Designing a minibinder for a bacterial DUF4123 domain-containing protein

Target sequence: MTYLISPAEPTALKIKLAPLVKQLQAQWQPIEIRPIDQLQRAYSLEWTILINQRRLEGLLERNGQSIVLDGQLSDCAQFALWLRALIDPQYQLFFYDQGYSADIELREGITATEIVHRFSRWQTSEFPVFQLPFSPPKDTRPPAMPPHGSQLPGVVAI

Starting minibinder: QSISKHSYNAALSINLFRELKKRLGVNIRFINDRDYAYLELRYPDGRVEKISDEEAEEIVRRLKSQ

A model of the two together, with the target as the first chain:
């Protein structure tokens, strides 16, 4: 499952790549870390760790304000708390799922159990819906930018 | 650095998701394929669109100006 950590709005926060790499290497072993040098890519860093004997994958957004996590909810919550502790508490950060069914602020004193509890009710009912109706098409679908991807709803033709 | 108008203003934020849900009534799914990130929007009429976060920000800006 994919989870996100970001501010509510863009801020002056910039999570810097080199300090983050050092902290990742110090805390998580084994770890795979790869900088992404292509500036046209949305991410500047990717990593893979083991946490609770499971894989967690992470991405740092190039603007330094958002992190994308792929892993189990409890592991992503633990990682998020570790990360929160490295970032100046003046910056608000929120933890939320890829479908935006819930969110929670990473406030001082928040626990991983509290985060897991916030999201557990939503996981059970939302999981299969988006996968089942989604037909895995061949490569015949139009790209996101051409007619379907760029249209706004609510105009006449429908 | 020298260029990409996309590298810093395309930030994922909760407000982007909130505004899309509020103004368009869509269900949102963030999709990350390592090299590609986009939002999948499912409209009430059943249409599905795949848009970049930049396209999503532009949509929200236009809707806010009405």
């Amino acid at each position: 499952m994919t989870y996100l950590i970001s501010p509510a709005e863009p801020t002056a926060l910039k999570i810097k790549l080199a300090p983050l790499v050092k902290q990742l290497q110090a805390q998580w072993q084994p770890i795979e870390i790869r900088p992404i040098d292509q500036l046209q890519r949305a991410y500047s860093l990717e990593w893979t760790i083991l946490i609770n004997q499971r894989r967690l994958e992470g991405l740092l957004e190039r603007n330094g304000q958002s992190i994308v996590l792929d892993g189990q909810l409890s592991d992503c919550a633990q990682f998020a708390l570790w990360l929160r502790a490295l970032i100046d508490p003046q910056y608000q950060l929120f933890f939320y799922d890829q479908g935006y069914s819930a969110d929670i602020e990473l406030r001082e004193g928040i626990t991983a159990t509290e985060i897991v509890h916030r999201f557990s009710r939503w996981q059970t009912s939302e999981f299969p819906v988006f996968q089942l109706p989604f037909s895995p098409p061949k490569d015949t679908r139009p790209p996101a930018m051409p007619p379907h991807g760029s249209q706004l709803p609510g105009v006449v033709a429908i | 650095q020298s260029i990409s108008k996309h590298s810093y203003n395309a930030a994922l934020s909760i407000n982007l998701f909130r505004e899309l849900k509020k103004r368009l009534g869509v269900n949102i799914r963030f999709i990350n394929d390592r090299d590609y990130a986009y939002l999948e929007l499912r409209y009430p009429d059943g249409r599905v669109e795949k848009i970049s976060d930049e396209e999503a920000e532009e949509i929200v800006r236009r809707l806010k100006s009405q």

All the structures and binding effects described here come from computer prediction, and none from laboratory measurement.

Hypothetically, would I28K make this binder worse at binding the target or better? Worse, by prediction. I28, in the binder's first strand, only grazes target Q98 and G99, yet with lysine there the complex has no reliable pose. Such slight contacts don't explain the result. Isoleucine favors strands, so it may be supporting the binder's own fold. The starting design remains the parent, the best design so far and the basis for the next round.

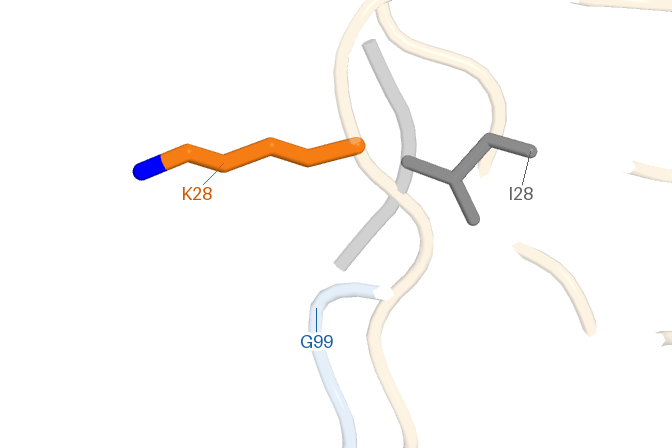
I28K near target G99, with the old side chain gray, the new one orange and target residues blue, as in every close-up. In every panel, a dashed line is a polar contact in that particular model; the text follows the consensus of the predictions, so the two can differ.

Does I14L strengthen or weaken the modelled complex? It does neither. I14, in the binder's first helix, rests against target F94, Y96, Y100 and D103. Leucine keeps these neighbors and, in a shifted pose, adds packing and a backbone hydrogen bond with target A8. Binder R34 gains a hydrogen bond to target R41, while binder R18 loses one to target Y100. This largely aromatic patch seems to accept either greasy side chain, and the parent stays.

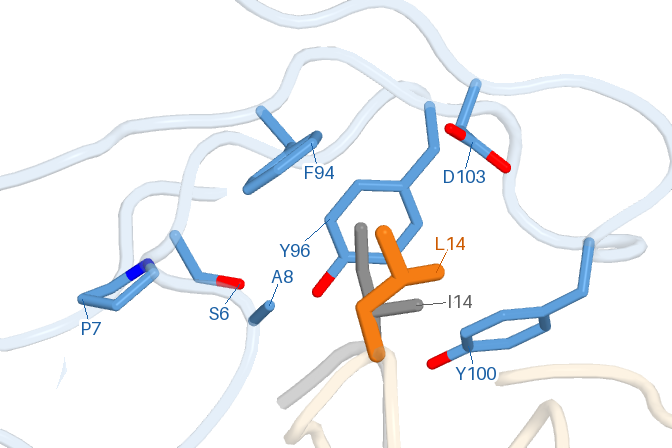
I14L among target S6, P7, A8, F94, Y96, Y100 and D103.

What is L12Y likely to do to binding? Likely nothing. Binder L12, in the loop before the first helix, packs against target L4 and makes a backbone hydrogen bond with target S66. Tyrosine merely brushes target S6, E61, S66 and Y96, while binder R34 picks up a hydrogen bond to target R41. The leucine's contacts appear dispensable, but the change is not kept.

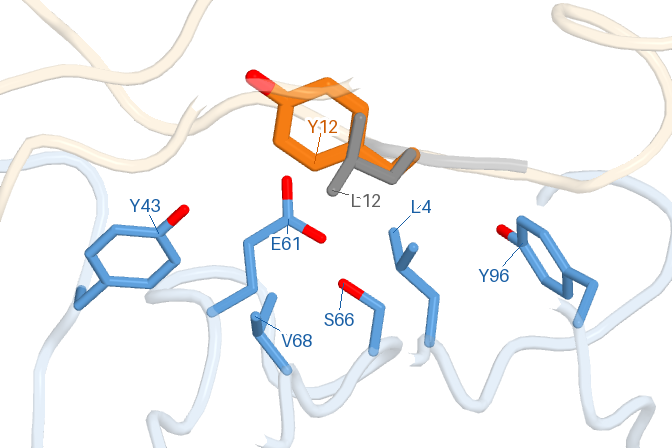
L12Y with target L4, Y43, E61, S66, V68 and Y96.

Would N32H, in theory, make for a worse binder or a better one? A better one, the prediction says. N32, in the binder's first strand, packs and hydrogen bonds with target Y43. With histidine the pose shifts, and the ring lies against target V68 and hydrogen bonds to target D70. A side chain with both a flat face and polar nitrogens plausibly suits a spot where a hydrophobic residue adjoins an acid. This design becomes the parent.

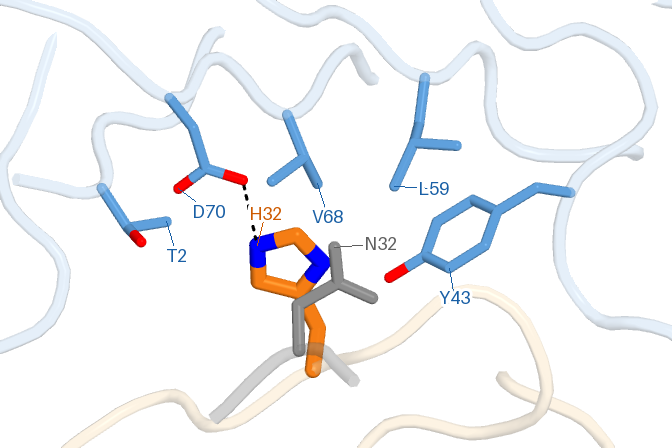
N32H with target T2, Y43, L59, V68 and D70.

Is L12I expected to strengthen or weaken the complex? Neither. In the new parent, binder L12 makes a backbone hydrogen bond with target E61. Isoleucine gives that up as the pose shifts, and sits at the fringe of target S6, S66 and Y96. Again the position looks tolerant, and the parent is unchanged.

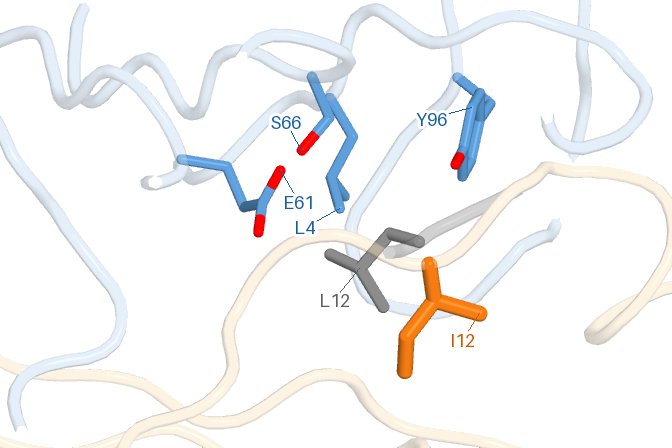
L12I with target L4, E61, S66 and Y96.

What are I14W and H32R together likely to do to binding? Likely diminish it. Binder W14 keeps the isoleucine's contacts and adds hydrogen bonds with target S6, Y100 and D103. Binder R32 trades histidine's contacts for packing on target L59 and salt bridges with target E57 and D70. Elsewhere, binder N15 loses a hydrogen bond to target A8, and binder R18 loses its hydrogen bond to target Y100 and its salt bridge with D103. The larger side chains may cost more to accommodate than their bonds repay, though neither can be blamed alone. Both are dropped.

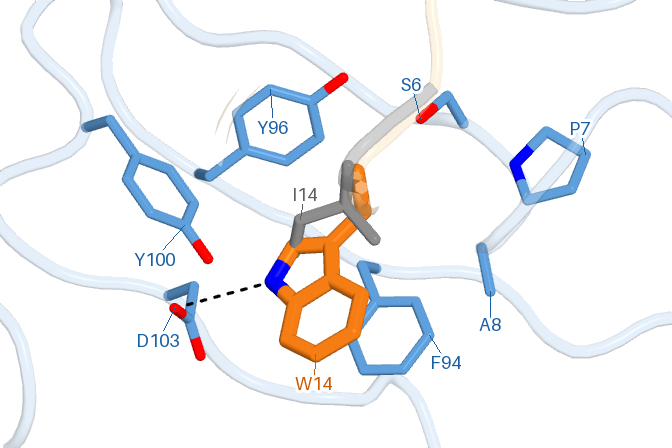
I14W with target S6, P7, A8, F94, Y96, Y100 and D103.

Hypothetically, would F30M leave binding worse or better? Worse, as computed. F30, in the binder's first strand, pairs its backbone with target Q98 and packs against target T2, L4, V68 and Q98. Methionine preserves the backbone bonds but packs only against L4. The pose moves, breaking the hydrogen bonds from binder I14 to target P7 and from binder H32 to target D70. A broad, rigid ring probably covers these target strands better than a thin, flexible chain, so F30 stays.

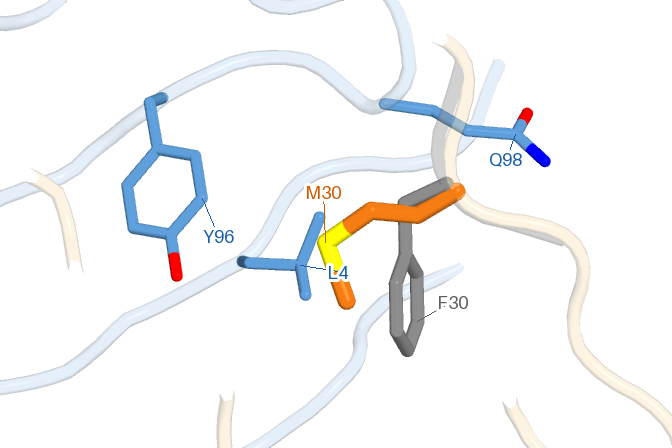
F30M with target L4, Y96 and Q98, the old binder laid onto the new pose.

Do S13A and K21F strengthen or weaken the predicted complex? They weaken it greatly. Binder S13, just before the first helix, hydrogen bonds to the backbone of target A8 and packs against target E9. Binder K21, within that helix, lies against target Y100 and hydrogen bonds to its backbone. Neither alanine nor phenylalanine has a side chain that can make such bonds, and the variant finds no dependable pose. Either loss, or both, could be responsible, and the pair is discarded.

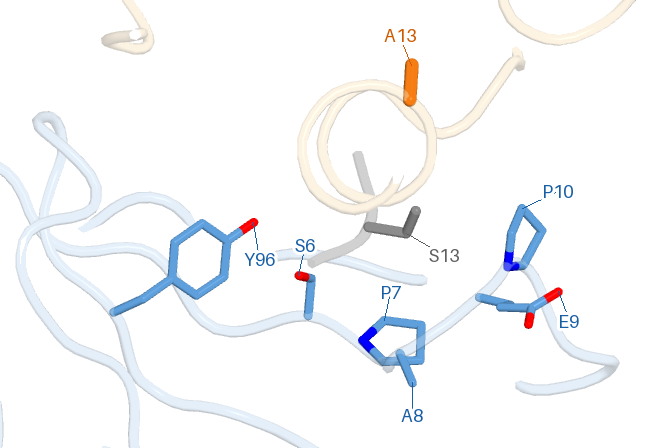
S13A with target S6, P7, A8, E9, P10 and Y96, the variant laid onto the earlier design's pose.

What is the likely effect of I14F on binding? Probably none. Phenylalanine packs against the same target residues as isoleucine but loses the backbone bond with target P7. In a shifted pose, binder I28, F30 and L39 come against target Y100, while binder R18 loses its hydrogen bond to that tyrosine and K21 its packing. Binder N15 also loses a bond to target A8. Extra hydrophobic bulk seems only to rearrange the contacts, and the parent stands.

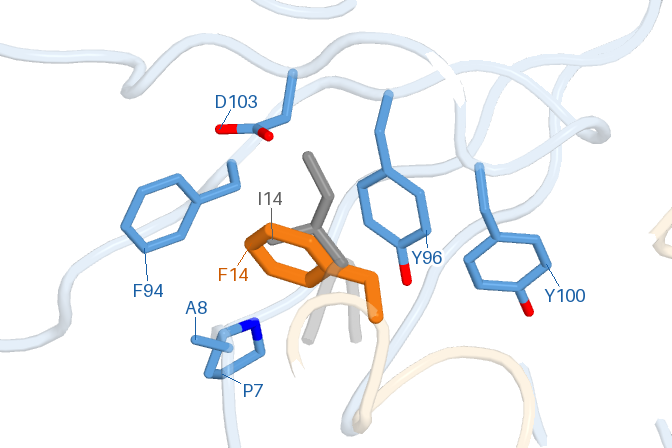
I14F with target P7, A8, F94, Y96, Y100 and D103, the old binder laid onto the new pose.

Would Y8R with H32I, hypothetically, make the binder worse or better? Worse, according to the prediction. Binder Y8, in a loop, packs against target Q40, R41, A42 and R62, whereas arginine makes no lasting contact, perhaps repelled by the target's own arginines. Binder I32 packs against target L59 and V68 but cannot hydrogen bond to D70. The backbone bond between binder I14 and target P7 goes too. Each change removes something plausible, so the blame cannot be divided, and neither is kept.

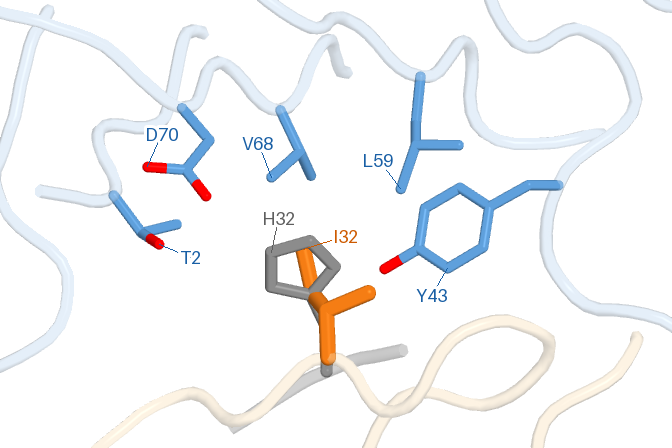
H32I with target T2, Y43, L59, V68 and D70.

Does A11S strengthen or weaken the complex in the model? It does neither. Binder A11, a loop residue, is only marginally in touch with target E61, N63 and Q65. Serine adds a hydrogen bond to N63, but at the edge of an interface such a bond may be worth little more than the bonds to water it replaces. The parent keeps its alanine.

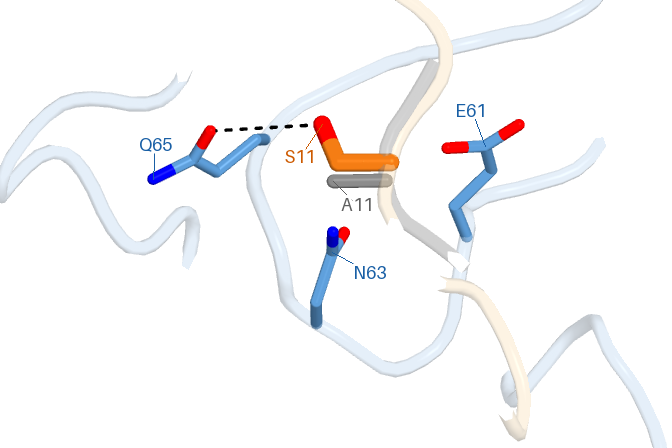
A11S with target E61, N63 and Q65.

What are A10S and R29M likely to do to binding? Likely nothing. Binder A10, in the same loop, skims target E61, and serine makes a backbone hydrogen bond with target N63. In the first strand, binder R29 packs against target Q98, and methionine extends this to G99. The pose shifts, binder L12 bonds to target S66 and binder H32 reaches target L59. These added contacts bring no predicted benefit, and the pair is left behind.

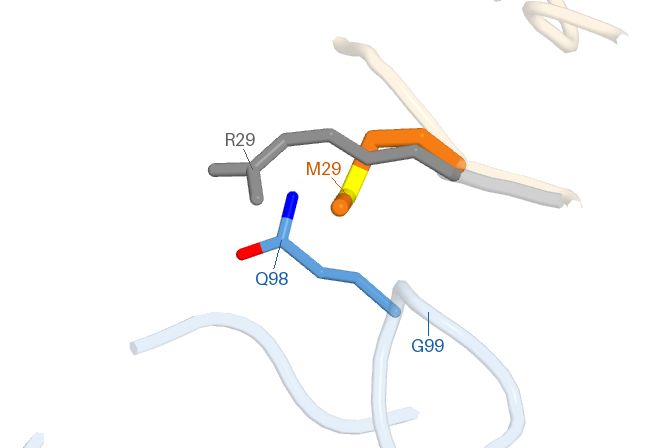
R29M with target Q98 and G99.

In theory, would L12Y combined with I14R make binding worse or better? Far better, by prediction. Binder Y12 gives up the leucine's backbone bond with target E61 and only brushes the target. Binder R14 keeps the backbone bond with target P7 and the packing against F94, Y96, Y100 and D103, and adds backbone hydrogen bonds with S6 and Y96 and a salt bridge with D103. As the pose shifts, binder F17 reaches target L4 and H32 reaches target L59. Binder R18 loses its bonds to target Y100 and D103, and N15 loses one to target A8.

Arginine plausibly fits because its long stem lies along the aromatic rings while its charged tip meets the acid, a pairing that leucine, phenylalanine and tryptophan cannot offer. L12Y alone was neutral in the starting design, which points toward I14R, but I14R was never tried by itself. Both changes pass into the new parent.

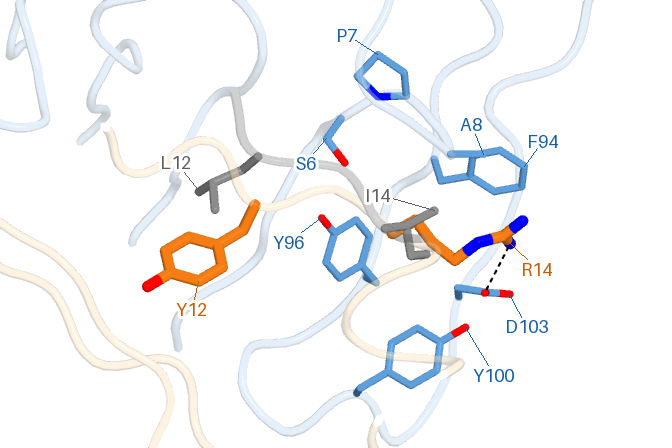
I14R and L12Y with target S6, P7, A8, F94, Y96, Y100 and D103.

Is N9S predicted to strengthen or weaken the complex? To strengthen it. Binder N9, in the loop ahead of the helix, lightly touches target E61 and N63, and serine just as lightly touches target A42. Binder R29 also gains packing against target Q98. These small differences hardly explain the gain, though a shorter side chain might let the loop settle more easily. This variant becomes the parent.

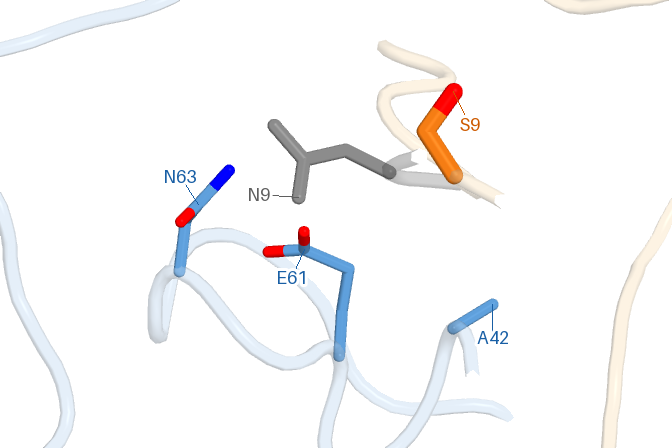
N9S with target A42, E61 and N63.

What will I31F and H32K probably do to binding? Probably diminish it. Binder position 31, in the first strand, has no persistent target contact with either side chain. Binder K32 retains histidine's packing against target L59 and V68, adds Y43, and turns the hydrogen bond with D70 into a salt bridge. The contacts don't account for the decline. Lysine's flexibility or an effect of F31 on the fold could be involved, and both changes are set aside.

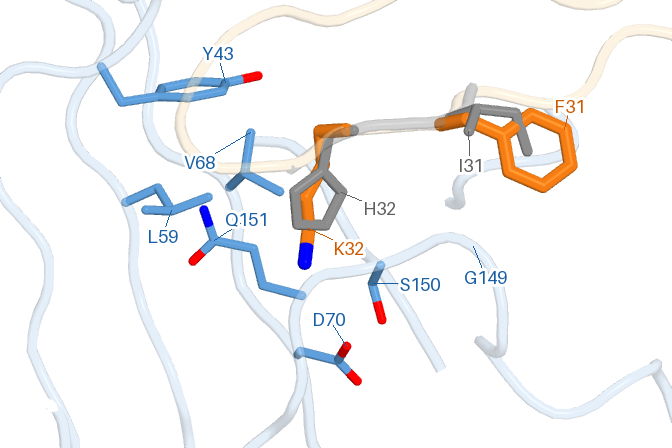
H32K and I31F with target Y43, L59, V68, D70, G149, S150 and Q151, the old binder laid onto the new pose.

Hypothetically, would R18I make this binder worse or better? Worse, in the model. Binder R18, in the first helix, now simply packs against target Y100. Isoleucine does so too, and binder K21 gains packing there, so the contacts leave the loss unexplained. Arginine may help through its charge near target D103, or by suiting a helix better than isoleucine does. It stays.

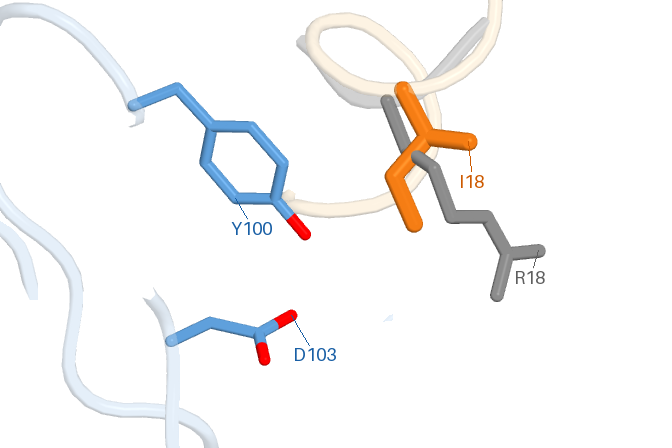
R18I with target Y100 and D103.

Does F17K strengthen or weaken the computed complex? It weakens it severely. From the first helix, binder F17 packs against target L4, Y96 and Y100, while lysine holds only Y100. The pose shifts, bringing binder I28 and F30 against Y100, but binder A10 parts from target Y43, S13 from target E9, and R14 loses its bond to target S6. The ring probably fills a hydrophobic site that is a poor home for a charge. The change is rejected.

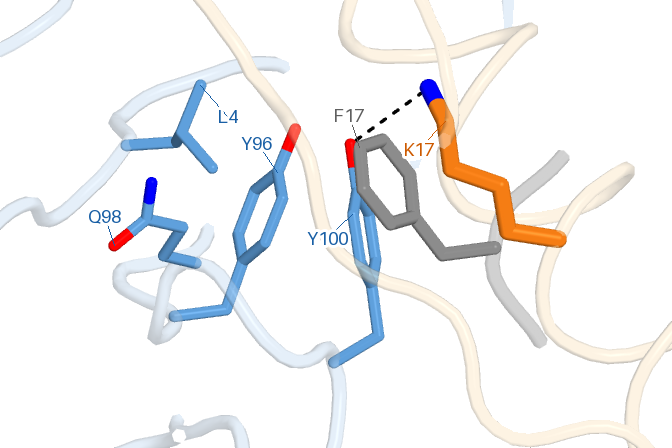
F17K with target L4, Y96, Q98 and Y100.

The best design overall carries N9S, L12Y, I14R and N32H. It is predicted to bind far better than the start, with a confidently modelled interface.

Its sequence is: QSISKHSYSAAYSRNLFRELKKRLGVNIRFIHDRDYAYLELRYPDGRVEKISDEEAEEIVRRLKSQ

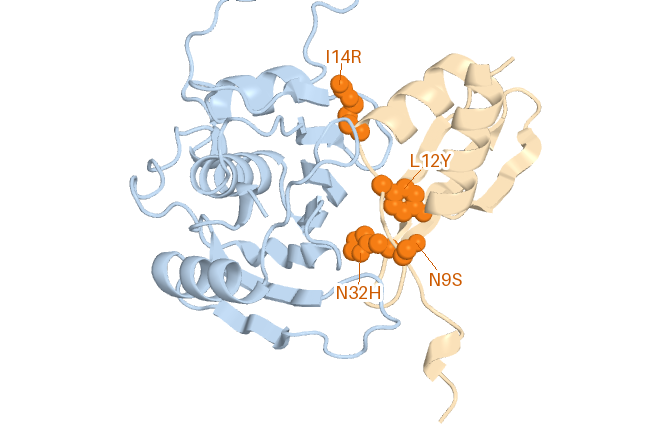
The whole final complex, with the target pale blue, the binder pale orange and the side chains that differ from the start as orange spheres.

What, then, does this target want from a binder? The predictions favor aromatic rings at binder positions 17 and 30, covering target L4, Y96, Y100 and V68, with the backbone of 30 paired to target Q98. They favor arginine at 14, tested alongside Y12, to lie across the target's aromatic patch and reach D103, and histidine at 32 to touch target L59 and V68 while bonding to D70. Serine is preferred at 9, and R18 and I28 are worth keeping. So, less certainly, are Y8, S13 and K21, which were changed only in pairs. Binder N15, R34 and D35 were never varied, but make polar links to target E9, E46 and R41 respectively.

Binder positions 10, 11, 12 and 29 appear tolerant. The predictions argue against lysine at 17 or 28 and methionine at 30, and give no support to extra hydrophobic bulk at 14. Arginine, lysine and isoleucine at 32 all fared worse, though each came with a second change, and even a new salt bridge was no guarantee of better predicted binding.